The target is carbonic anhydrase from Candidatus Giovannonibacteria.

Target sequence: MAYHADAVMLWCFDARFSVALDSLIKKKKLKMPDIIKVAGGAKDIKHPYLLSQIEKSFRLHHPKEIYLMVHEKCGAYGGRAYDQKKELARSGKILESFLKKKGIRAKIHKVFERLPR

Starting antibody Fv, numbered sequentially along each chain: VH: DVQLQESGPSLVKPSQTLSLTCSVTGDSIRPYAWSWIRKFPGNRLEYMGFVDVKGDTYYNPSLKSRISITRDTSKNQYYLDLNSVTTEDTATYYCANGFLGYWGQGTLVTVSA VL: DIVLTQSPATLSVTPGNSVSLSCRASQSVDVFLHWYQQKSHESPRLLIKYAIVLESGIPSRFSGSGSGTDFTLSINSVETEDFGMYFCQQDDDLPLTFGGGTKLEIK

The two are predicted to dock like this:
Amino acid sequence: MAYHADAVMLWCFDARFSVALDSLIKKKKLKMPDIIKVAGGAKDIKHPYLLSQIEKSFRLHHPKEIYLMVHEKCGAYGGRAYDQKKELARSGKILESFLKKKGIRAKIHKVFERLPR
Amino acid sequence: DVQLQESGPSLVKPSQTLSLTCSVTGDSIRPYAWSWIRKFPGNRLEYMGFVDVKGDTYYNPSLKSRISITRDTSKNQYYLDLNSVTTEDTATYYCANGFLGYWGQGTLVTVSA
Amino acid sequence: DIVLTQSPATLSVTPGNSVSLSCRASQSVDVFLHWYQQKSHESPRLLIKYAIVLESGIPSRFSGSGSGTDFTLSINSVETEDFGMYFCQQDDDLPLTFGGGTKLEIK
């Protein structure tokens, strides 16, 4: 009934980044990743529904890794790329604290994707 | 389905060590963290601590010098030891997973001379 | 430690009426606030996670609201099986802490 997930992938639902997700899964040889796609990727990680889904993946499928993705916004320049990387770092700290307080260990990968050509 | 069951003595004398076992069935304890919580007379709940997937622990500072939480993955069990108990340690003790979504039935431990 | 203050301590209600239970945190816990029900001689039962997310298998008459420091558990059209103790719990900071509880009883 249940399976072991290699990882949880928190990714933006924007279709332009689906190839990057598939490539990462292949590169890391992830056989059964749990995938959560939402607008903005990891940007709104504190949203209750998103937290509940991440928790459910850990509770049911026991992943040892989680990938947090945000992406470059179209038209963003200068501080905007920096702003997205800052958001990603913040999301990583939120998740790290969330997992630590529940005694859950997972390697957190922070992934920043540029707009595909 | 995951089930948790506490076991151990129901009566412990002051100054002794309270030792409890949580037996988990329906899944392995290995990939998860596991917690102990107690409920005092008068309905006050206190989080005691957890043991994580590597056997590392967190203990409530109120109990740090007296508490030990350990696990044995080969037996699918984890344990609570509370040293130097007093009558104020009389409570119902619960084991639970790290997310506190699955709880055991609880076991009442009375500390009395 | 983050103190969670629940009010009222006791709430008397006639079945069929609706009630709201309050939980106030001594500092912001963001959305990291959860609600439990505990009936006599039973273990706590998780009702709501992250302030608003109804746990699987919990009747839809239960709902949660709030964030930060002020949180509410609402029960629409209370049923006789709903009587018992209700606790809030935070996991924004260690140690995890629980509120003092609200006893929901028949009027």
């Amino acid at each position: 009934m249940a399976y072991h997930a290699d990882a949880v992938m928190l990714w933006c639902f924007d279709a332009r980044f689906s190839v990057a997700l598939d490539s990462l899964i292949k590169k890391k040889k992830l056989k059964m990743p749990d995938i959560i796609k939402v607008a903005g990727g990891a940007k709104d990680i504190k949203h209750p529904y998103l937290l509940s889904q991440i928790e459910k993946s850990f509770r049911l499928h026991h992943p040892k890794e989680i990938y947090l993705m945000v992406h470059e916004k179209c038209g963003a320049y200068g501080g905007r790329a920096y702003d997205q990387k800052k958001e990603l770092a913040r999301s990583g700290k939120i998740l790290e604290s969330f997992l630590k307080k529940k005694g859950i260990r997972a390697k957190i990968h922070k992934v920043f994707e540029r707009l595909p050509r | 389905d995951v089930q948790l069951q506490e076991s151990g003595p129901s009566l412990v004398k002051p100054s002794q060590t309270l030792s409890l076992t949580c037996s988990v069935t329906g899944d392995s304890i290995r990939p998860y963290a596991w917690s102990w919580i107690r409920k005092f007379p008068g309905n006050r709940l206190e989080y005691m601590g957890f043991v994580d997937v590597k056997g590392d622990t967190y203990y409530n500072p109120s109990l740090k010098s007296r508490i030990s939480i350990t696990r044995d993955t080969s037996k699918n069990q984890y344990y609570l030891d509370l040293n130097s108990v007093t009558t104020e340690d009389t409570a119902t003790y619960y084991c639970a997973n790290g997310f506190l979504g699955y709880w055991g039935q609880g076991t009442l431990v009375t500390v009395s001379a | 430690d983050i103190v969670l203050t629940q009010s009222p301590a006791t709430l008397s209600v006639t079945p069929g009426n609706s009630v709201s239970l309050s939980c106030r945190a001594s500092q912001s816990v963001d959305v990291f606030l959860h609600w439990y029900q505990q009936k006599s001689h039973e273990s706590p039962r998780l009702l709501i996670k992250y302030a608003i997310v109804l746990e699987s298998g919990i009747p839809s008459r239960f709902s949660g609201s709030g964030s930060g420091t002020d949180f509410t558990l609402s029960i629409n059209s209370v049923e006789t099986e709903d009587f018992g103790m209700y606790f809030c719990q935070q996991d924004d900071d260690l140690p995890l802490t629980f509120g003092g509880g609200t006893k929901l009883e028949i009027k």

Every structure and effect on binding described here comes from computation rather than experiment.

For the binder in complex with the target, the light V31F variant is predicted to reduce affinity sharply. In the starting design, our first baseline, this CDR-L1 valine rests against target P48. With phenylalanine, no reliable pose emerges. The ring may be too bulky for the spot, and valine stays.

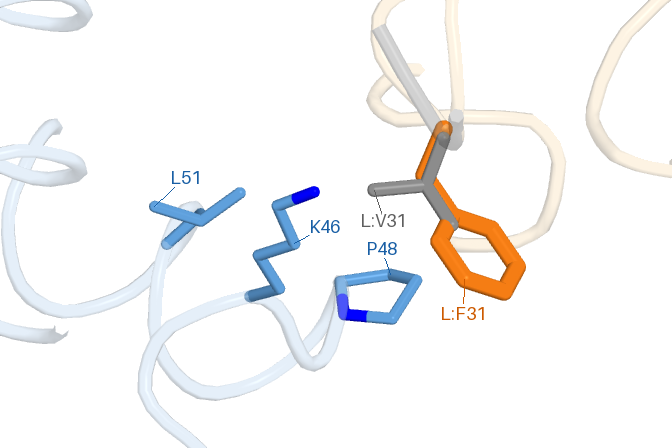
Light V31F near target K46, P48 and L51, with the old side chain gray, the new one orange and target residues blue. Only one of the repeated predictions is pictured each time, with dashes for its possible hydrogen bonds; the text counts only contacts that most of the models share.

Consider light D30G, which is predicted to worsen binding. The CDR-L1 aspartate lies against target K46 and forms a salt bridge with it, while glycine makes no lasting contact. Losing that charge pair probably explains the drop, so the baseline keeps D30.

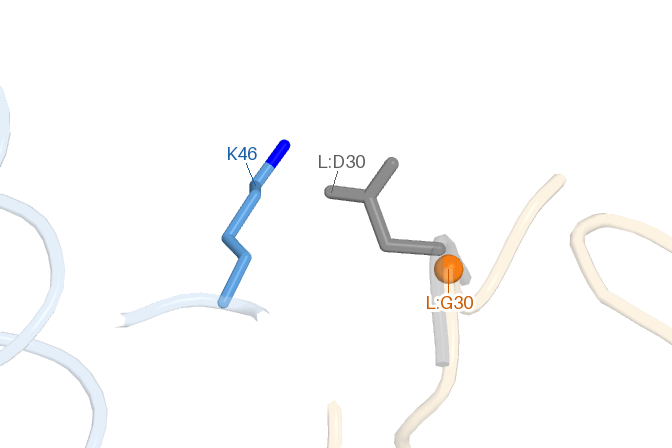
Light D30G beside target K46.

The next step evaluates light D92A, which neither helps nor hurts predicted binding. In CDR-L3, alanine gives up the salt bridge to target K101 but preserves a hydrogen bond to it through the binder's backbone. This charge pair appears dispensable, a reminder that salt bridges differ in value. The baseline is unchanged.

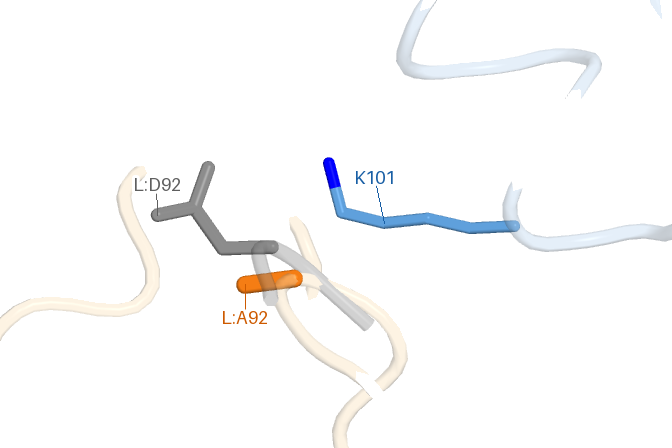
Light D92A beside target K101.

Carrying heavy F50W and light Y50L, the binder is expected to bind far worse than the baseline. Heavy F50, in CDR-H2, sits against target G103. Light Y50, in CDR-L2, covers target P48, L51, S52, E55 and F98 and hydrogen-bonds to E55. The variant has no dependable pose. Crowding by tryptophan or loss of the tyrosine's broad contact could be responsible, and both swaps are dropped.

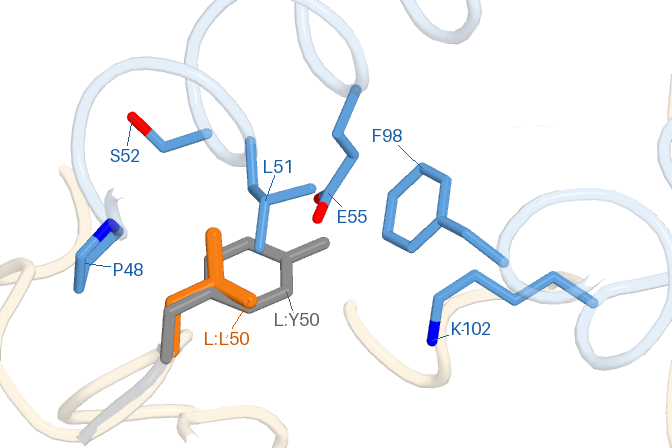
Light Y50L, overlaid on the baseline pose, among target P48, L51, S52, E55 and F98.

What light Y50V and light L94W do together is greatly reduce predicted binding. Valine has neither the reach nor the hydroxyl of tyrosine, while tryptophan adds bulk where L94, in CDR-L3, leans on target K101. The complex cannot be modelled with confidence, and the paired swaps leave the blame undivided. Neither is kept.

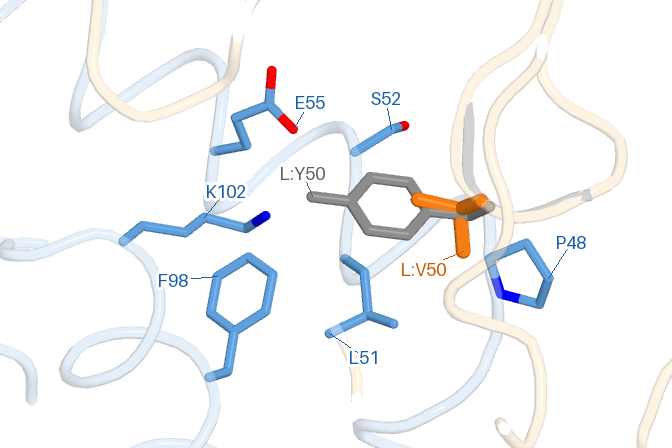
Light Y50V, overlaid on the baseline pose, among target P48, L51, S52, E55 and F98.

In complex with the target, the variant with heavy P31N and light D92N has enhanced predicted affinity. In CDR-H1, proline simply rests on target H62, whereas asparagine keeps that contact and adds a hydrogen bond through its own backbone. Unlike proline, it has a backbone NH to offer. Light N92 loses the salt bridge to target K101 but retains the backbone bond, as alanine did.

Nearby, heavy V53 gains a main-chain hydrogen bond with the backbone of target G103. The new bonds plausibly drive the gain, although neither swap is tested alone. Both enter the baseline.

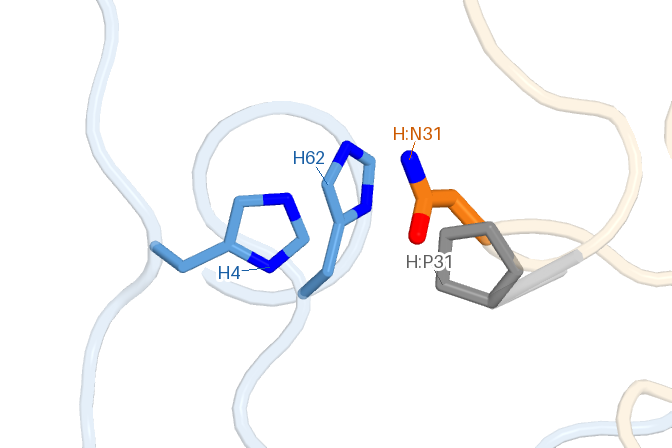
Heavy P31N near target H4 and H62.

Now consider heavy D27Y with heavy G98R, a pair predicted to worsen binding greatly. D27, in CDR-H1, hydrogen-bonds to target H62, while G98, in CDR-H3, only grazes target K102. The variant yields no trustworthy pose. Arginine may bring unwelcome size and positive charge to a lysine-rich stretch, but the tyrosine could also be at fault. The baseline stands.

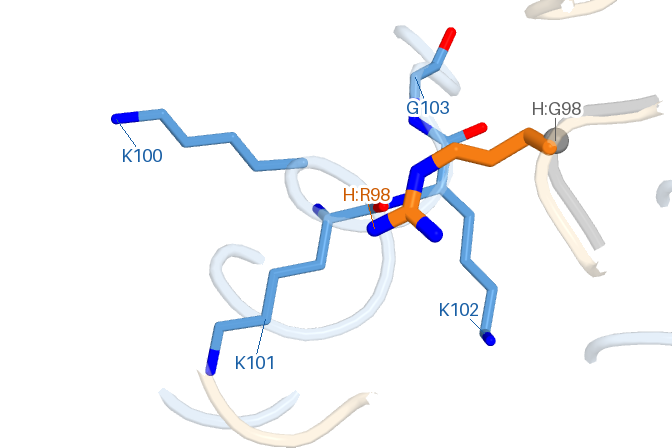
Heavy G98R, overlaid on the baseline pose, near target K100, K101, K102 and G103.

Evaluated alone, heavy G98N helps predicted binding. Where glycine scarcely reaches the target, asparagine hydrogen-bonds to the backbone of target K101 and K102. A short, neutral amide suits this site, since carbonyl groups near the end of a helix are often free to accept hydrogen bonds.

Light K49 also shifts, losing its packing on target E55 and trading one like-charged target neighbor, R59, for another, K102. The new hydrogen bonds are the likelier source of the gain, and N98 joins the baseline.

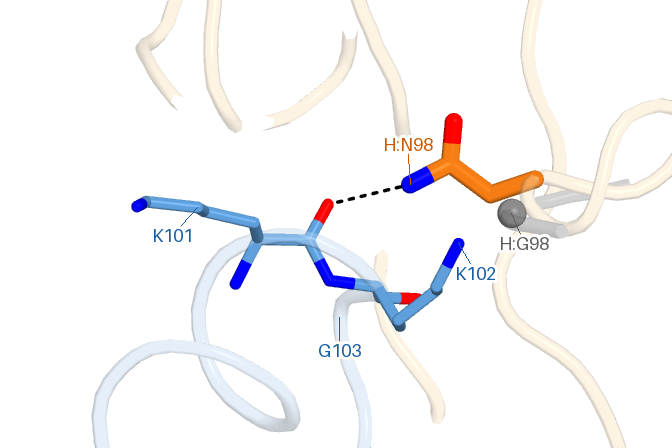
Heavy G98N beside target K101, K102 and G103.

With heavy D52V and heavy F99L, the binder is predicted to bind much worse than the baseline. D52, in CDR-H2, touches target G103 and forms a salt bridge with target R105. F99, in CDR-H3, lies against target E55, R59, K102 and I104. No reliable pose remains once the charge and the ring are gone. Either loss could matter, and both original residues stay.

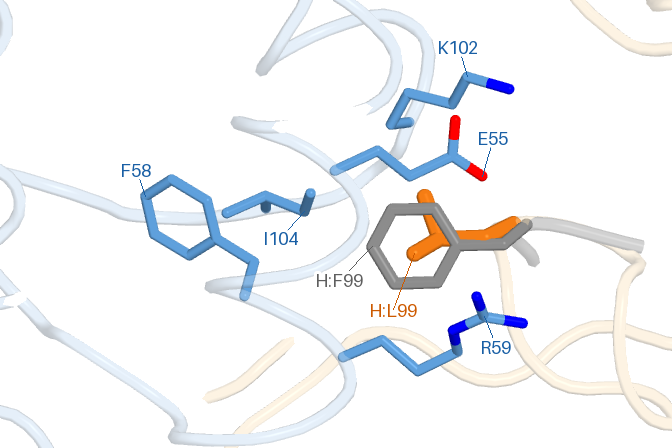
Heavy F99L among target E55, F58, R59, K102 and I104.

What heavy V53T and heavy Y102D do, basically, is boost predicted binding. In CDR-H2, threonine keeps valine's backbone bond with target G103, and a hydrogen bond to the backbone of target R105 replaces packing on that residue. Threonine is shaped much like valine, so it can supply a hydroxyl without needing more room.

In CDR-H3, Y102D gives up packing on target R59, and the aspartate finds no steady partner. Elsewhere, heavy D52 now packs against target R105 and light Y50 gains a hydrogen bond to target K102. The contacts point toward threonine, but the credit belongs to the pair, and both are carried forward.

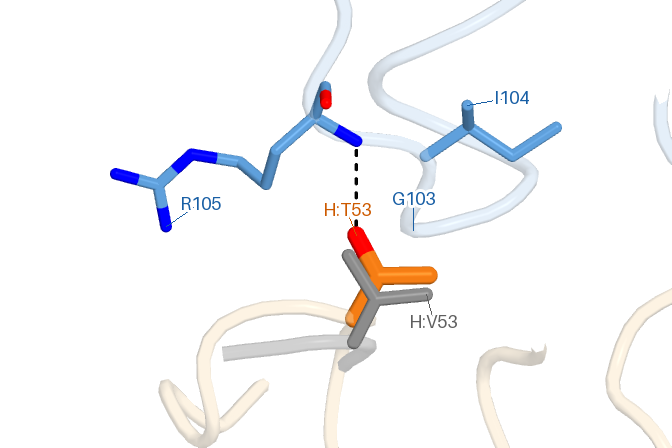
Heavy V53T beside target G103, I104 and R105.

For the modelled complex, heavy A33K is a strongly affinity-reducing change. The CDR-H1 alanine sits against target G103. Lysine keeps that contact and even hydrogen-bonds to the backbone of target K101 and K102, but heavy F50 and D52 lose their packing on G103, and D52 its packing on target R105. The long, positive side chain seems to disturb its neighbors at a cost its new bonds cannot repay. Alanine stays.

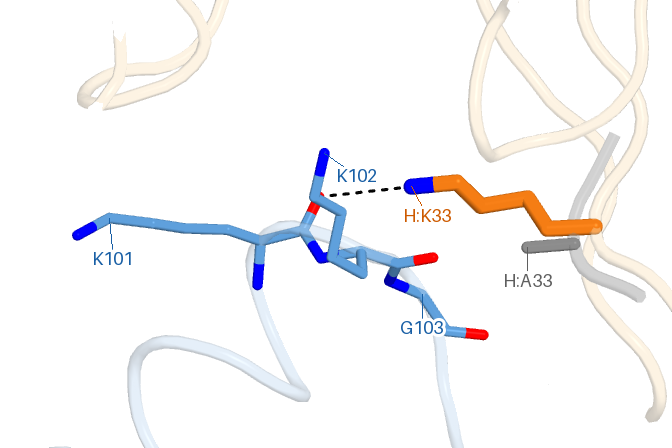
Heavy A33K beside target K101, K102 and G103.

Take light Y50D, which is expected to make binding far worse. The baseline tyrosine spans target P48, L51, S52, E55 and F98 and hydrogen-bonds to E55 and K102. Aspartate leaves no credible pose. This single swap shows that the position matters in its own right, probably because a short acid cannot cover the hydrophobic patch and would sit near the negative E55. Y50 is retained.

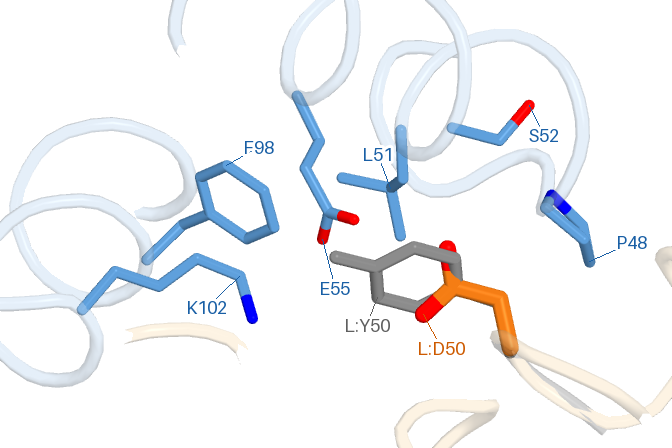
Light Y50D, overlaid on the baseline pose, among target P48, L51, S52, E55, F98 and K102.

This step evaluates heavy N98G with light N92D, which together badly hurt predicted binding. Both restore starting residues, and the resulting pose is too uncertain to read. Glycine cannot supply N98's side-chain bonds to the backbone of target K101 and K102, which fits the earlier gain from G98N. That hardly explains so large a fall, since the starting design holds a pose with both residues. The asparagines remain.

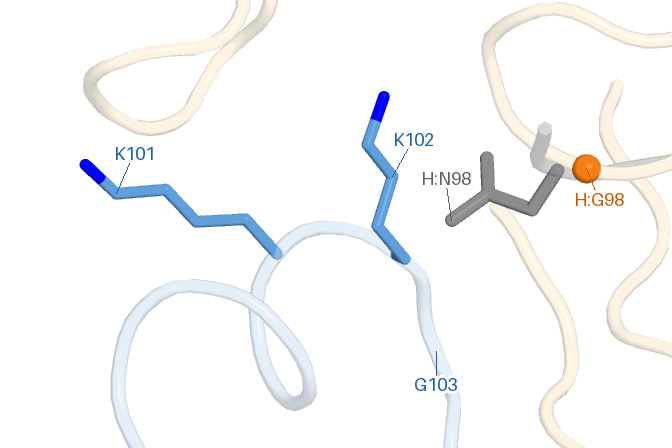
Heavy N98G beside target K101, K102 and G103.

Carrying heavy D27S, the binder is predicted to bind much like the baseline. The aspartate's hydrogen bond to target H62 gives way to a glancing touch from serine. That bond apparently adds little, perhaps because heavy N31 and Y32 also engage the histidine. The swap is not adopted.

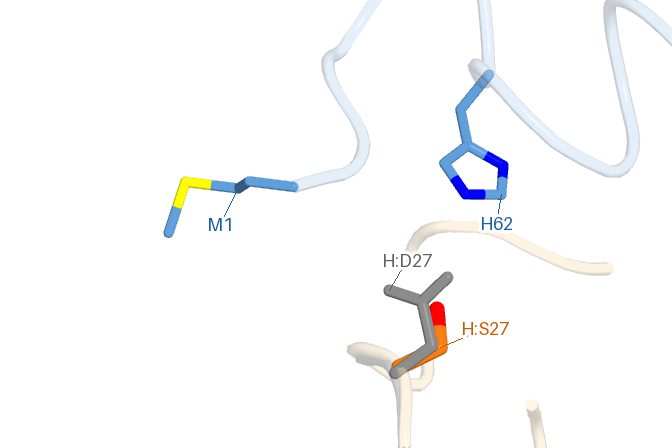
Heavy D27S near target M1 and H62.

What light F32M does is leave predicted binding about where it was. In CDR-L1, methionine nestles against target L51 and F98 just as phenylalanine does. This spot seems to need a sizeable hydrophobic side chain, with the ring optional. The baseline keeps F32.

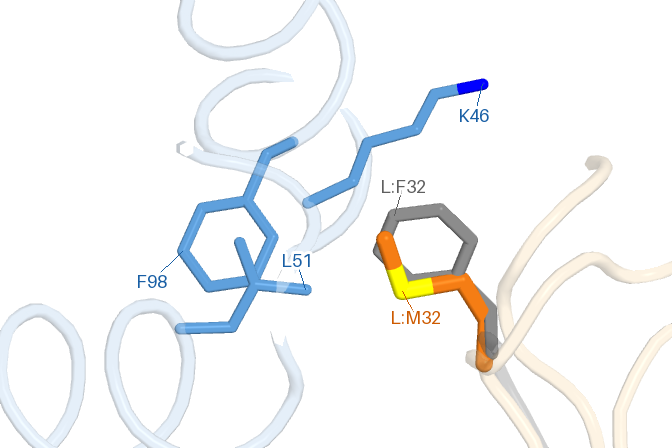
Light F32M near target K46, L51 and F98.

For the binder in complex, heavy T53D with light K49R is predicted to be roughly affinity-neutral. Heavy D53 gives up threonine's bonds to the backbone of target G103 and R105 and forms a salt bridge with target K64. In the light framework, R49 preserves the salt bridge to target E55 and adds packing there, while its like-charged target neighbor changes from K102 to R59.

Heavy N31 gains a hydrogen bond to target H62 as heavy D27 loses one. Heavy Y32 also loses its bond to the backbone of target R59, and heavy D52 its packing on target G103. Gains and losses may cancel, and neither swap is kept.

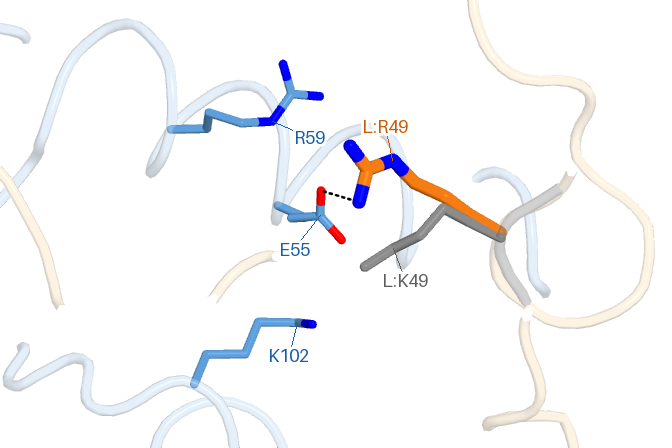
Light K49R near target E55, R59 and K102.

Consider heavy F99Q with light V53W, a combination predicted to weaken binding severely. Heavy F99 fits among target E55, F58, R59, K102 and I104, while light V53, in CDR-L2, rests on target P48 and S52. No convincing pose is found. Glutamine may be too polar to replace the ring, or tryptophan too large to replace valine. Both are set aside.

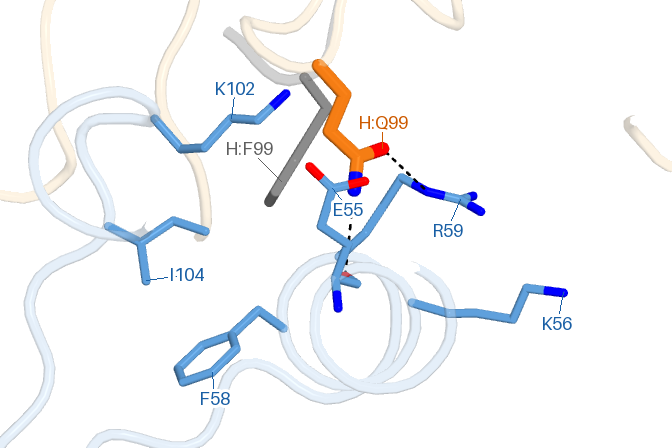
Heavy F99Q among target E55, F58, R59, K102 and I104.

Evaluated together, heavy F50L and light Y50L greatly hurt predicted binding. Heavy L50 still touches target G103. Light L50 keeps target P48, L51 and S52, but loses the packing on E55 and F98 and the hydrogen bonds to E55 and K102. Heavy N98 also loses its bond to the backbone of target K101, while gaining packing on K102. The missing tyrosine is the likelier cause, consistent with Y50D, and the baseline holds.

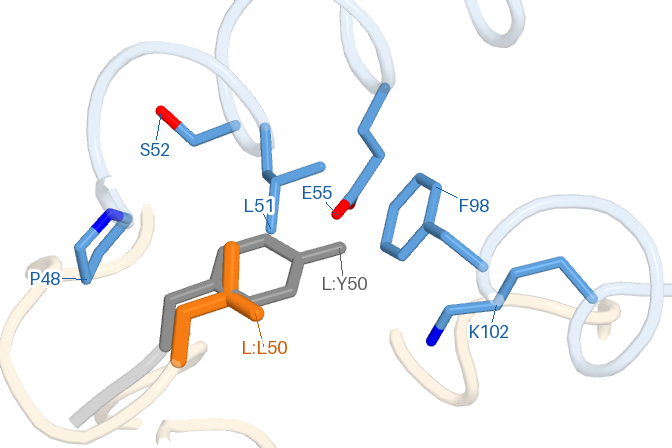
Light Y50L among target P48, L51, S52, E55, F98 and K102.

The best design overall carries heavy P31N, V53T, G98N and Y102D with light D92N. It is predicted to bind far better than the starting antibody, and its interface is modelled with confidence.

Its sequence: VH: DVQLQESGPSLVKPSQTLSLTCSVTGDSIRNYAWSWIRKFPGNRLEYMGFVDTKGDTYYNPSLKSRISITRDTSKNQYYLDLNSVTTEDTATYYCANNFLGDWGQGTLVTVSA VL: DIVLTQSPATLSVTPGNSVSLSCRASQSVDVFLHWYQQKSHESPRLLIKYAIVLESGIPSRFSGSGSGTDFTLSINSVETEDFGMYFCQQDNDLPLTFGGGTKLEIK

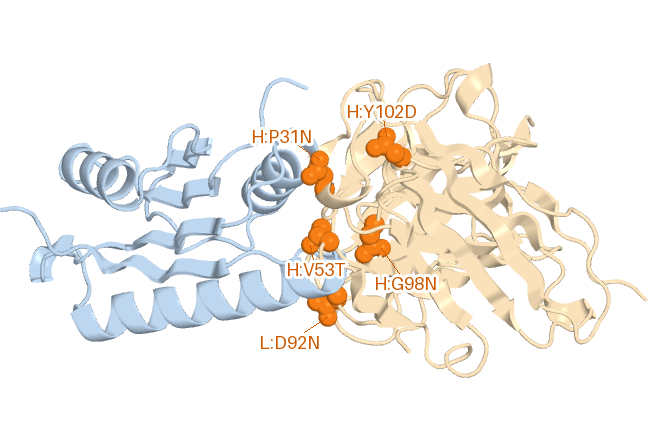
The whole final complex, with the target pale blue, the binder pale orange and side chains that differ from the start as orange spheres.

Against this target, the predictions favor a tyrosine at light 50, covering the helical surface around target P48, L51 and F98 and hydrogen-bonding to E55 and K102. Beside it, light 32 accepts phenylalanine or methionine, and light 31 prefers valine to a bulky ring. Phenylalanine is the safest choice at heavy 99, against target F58 and I104, though its replacements are tested only in pairs.

Along target K101 to R105, they favor compact side chains that hydrogen-bond to the backbone: asparagine at heavy 98 and, on paired evidence, threonine at heavy 53. Asparagine at heavy 31, against target H62, has similar paired support. Negative charge appears useful at light D30, facing target K46, and the best design also retains heavy D52 and D56 against target R105 and light D91 against target K102. The acids at light 92 and heavy 27 appear optional.

The predictions argue against shrinking light Y50, stripping the side chain from light D30, or forcing a long, positive residue into heavy 33 and possibly heavy 98. They favor new hydrogen bonds that leave the surrounding packing intact.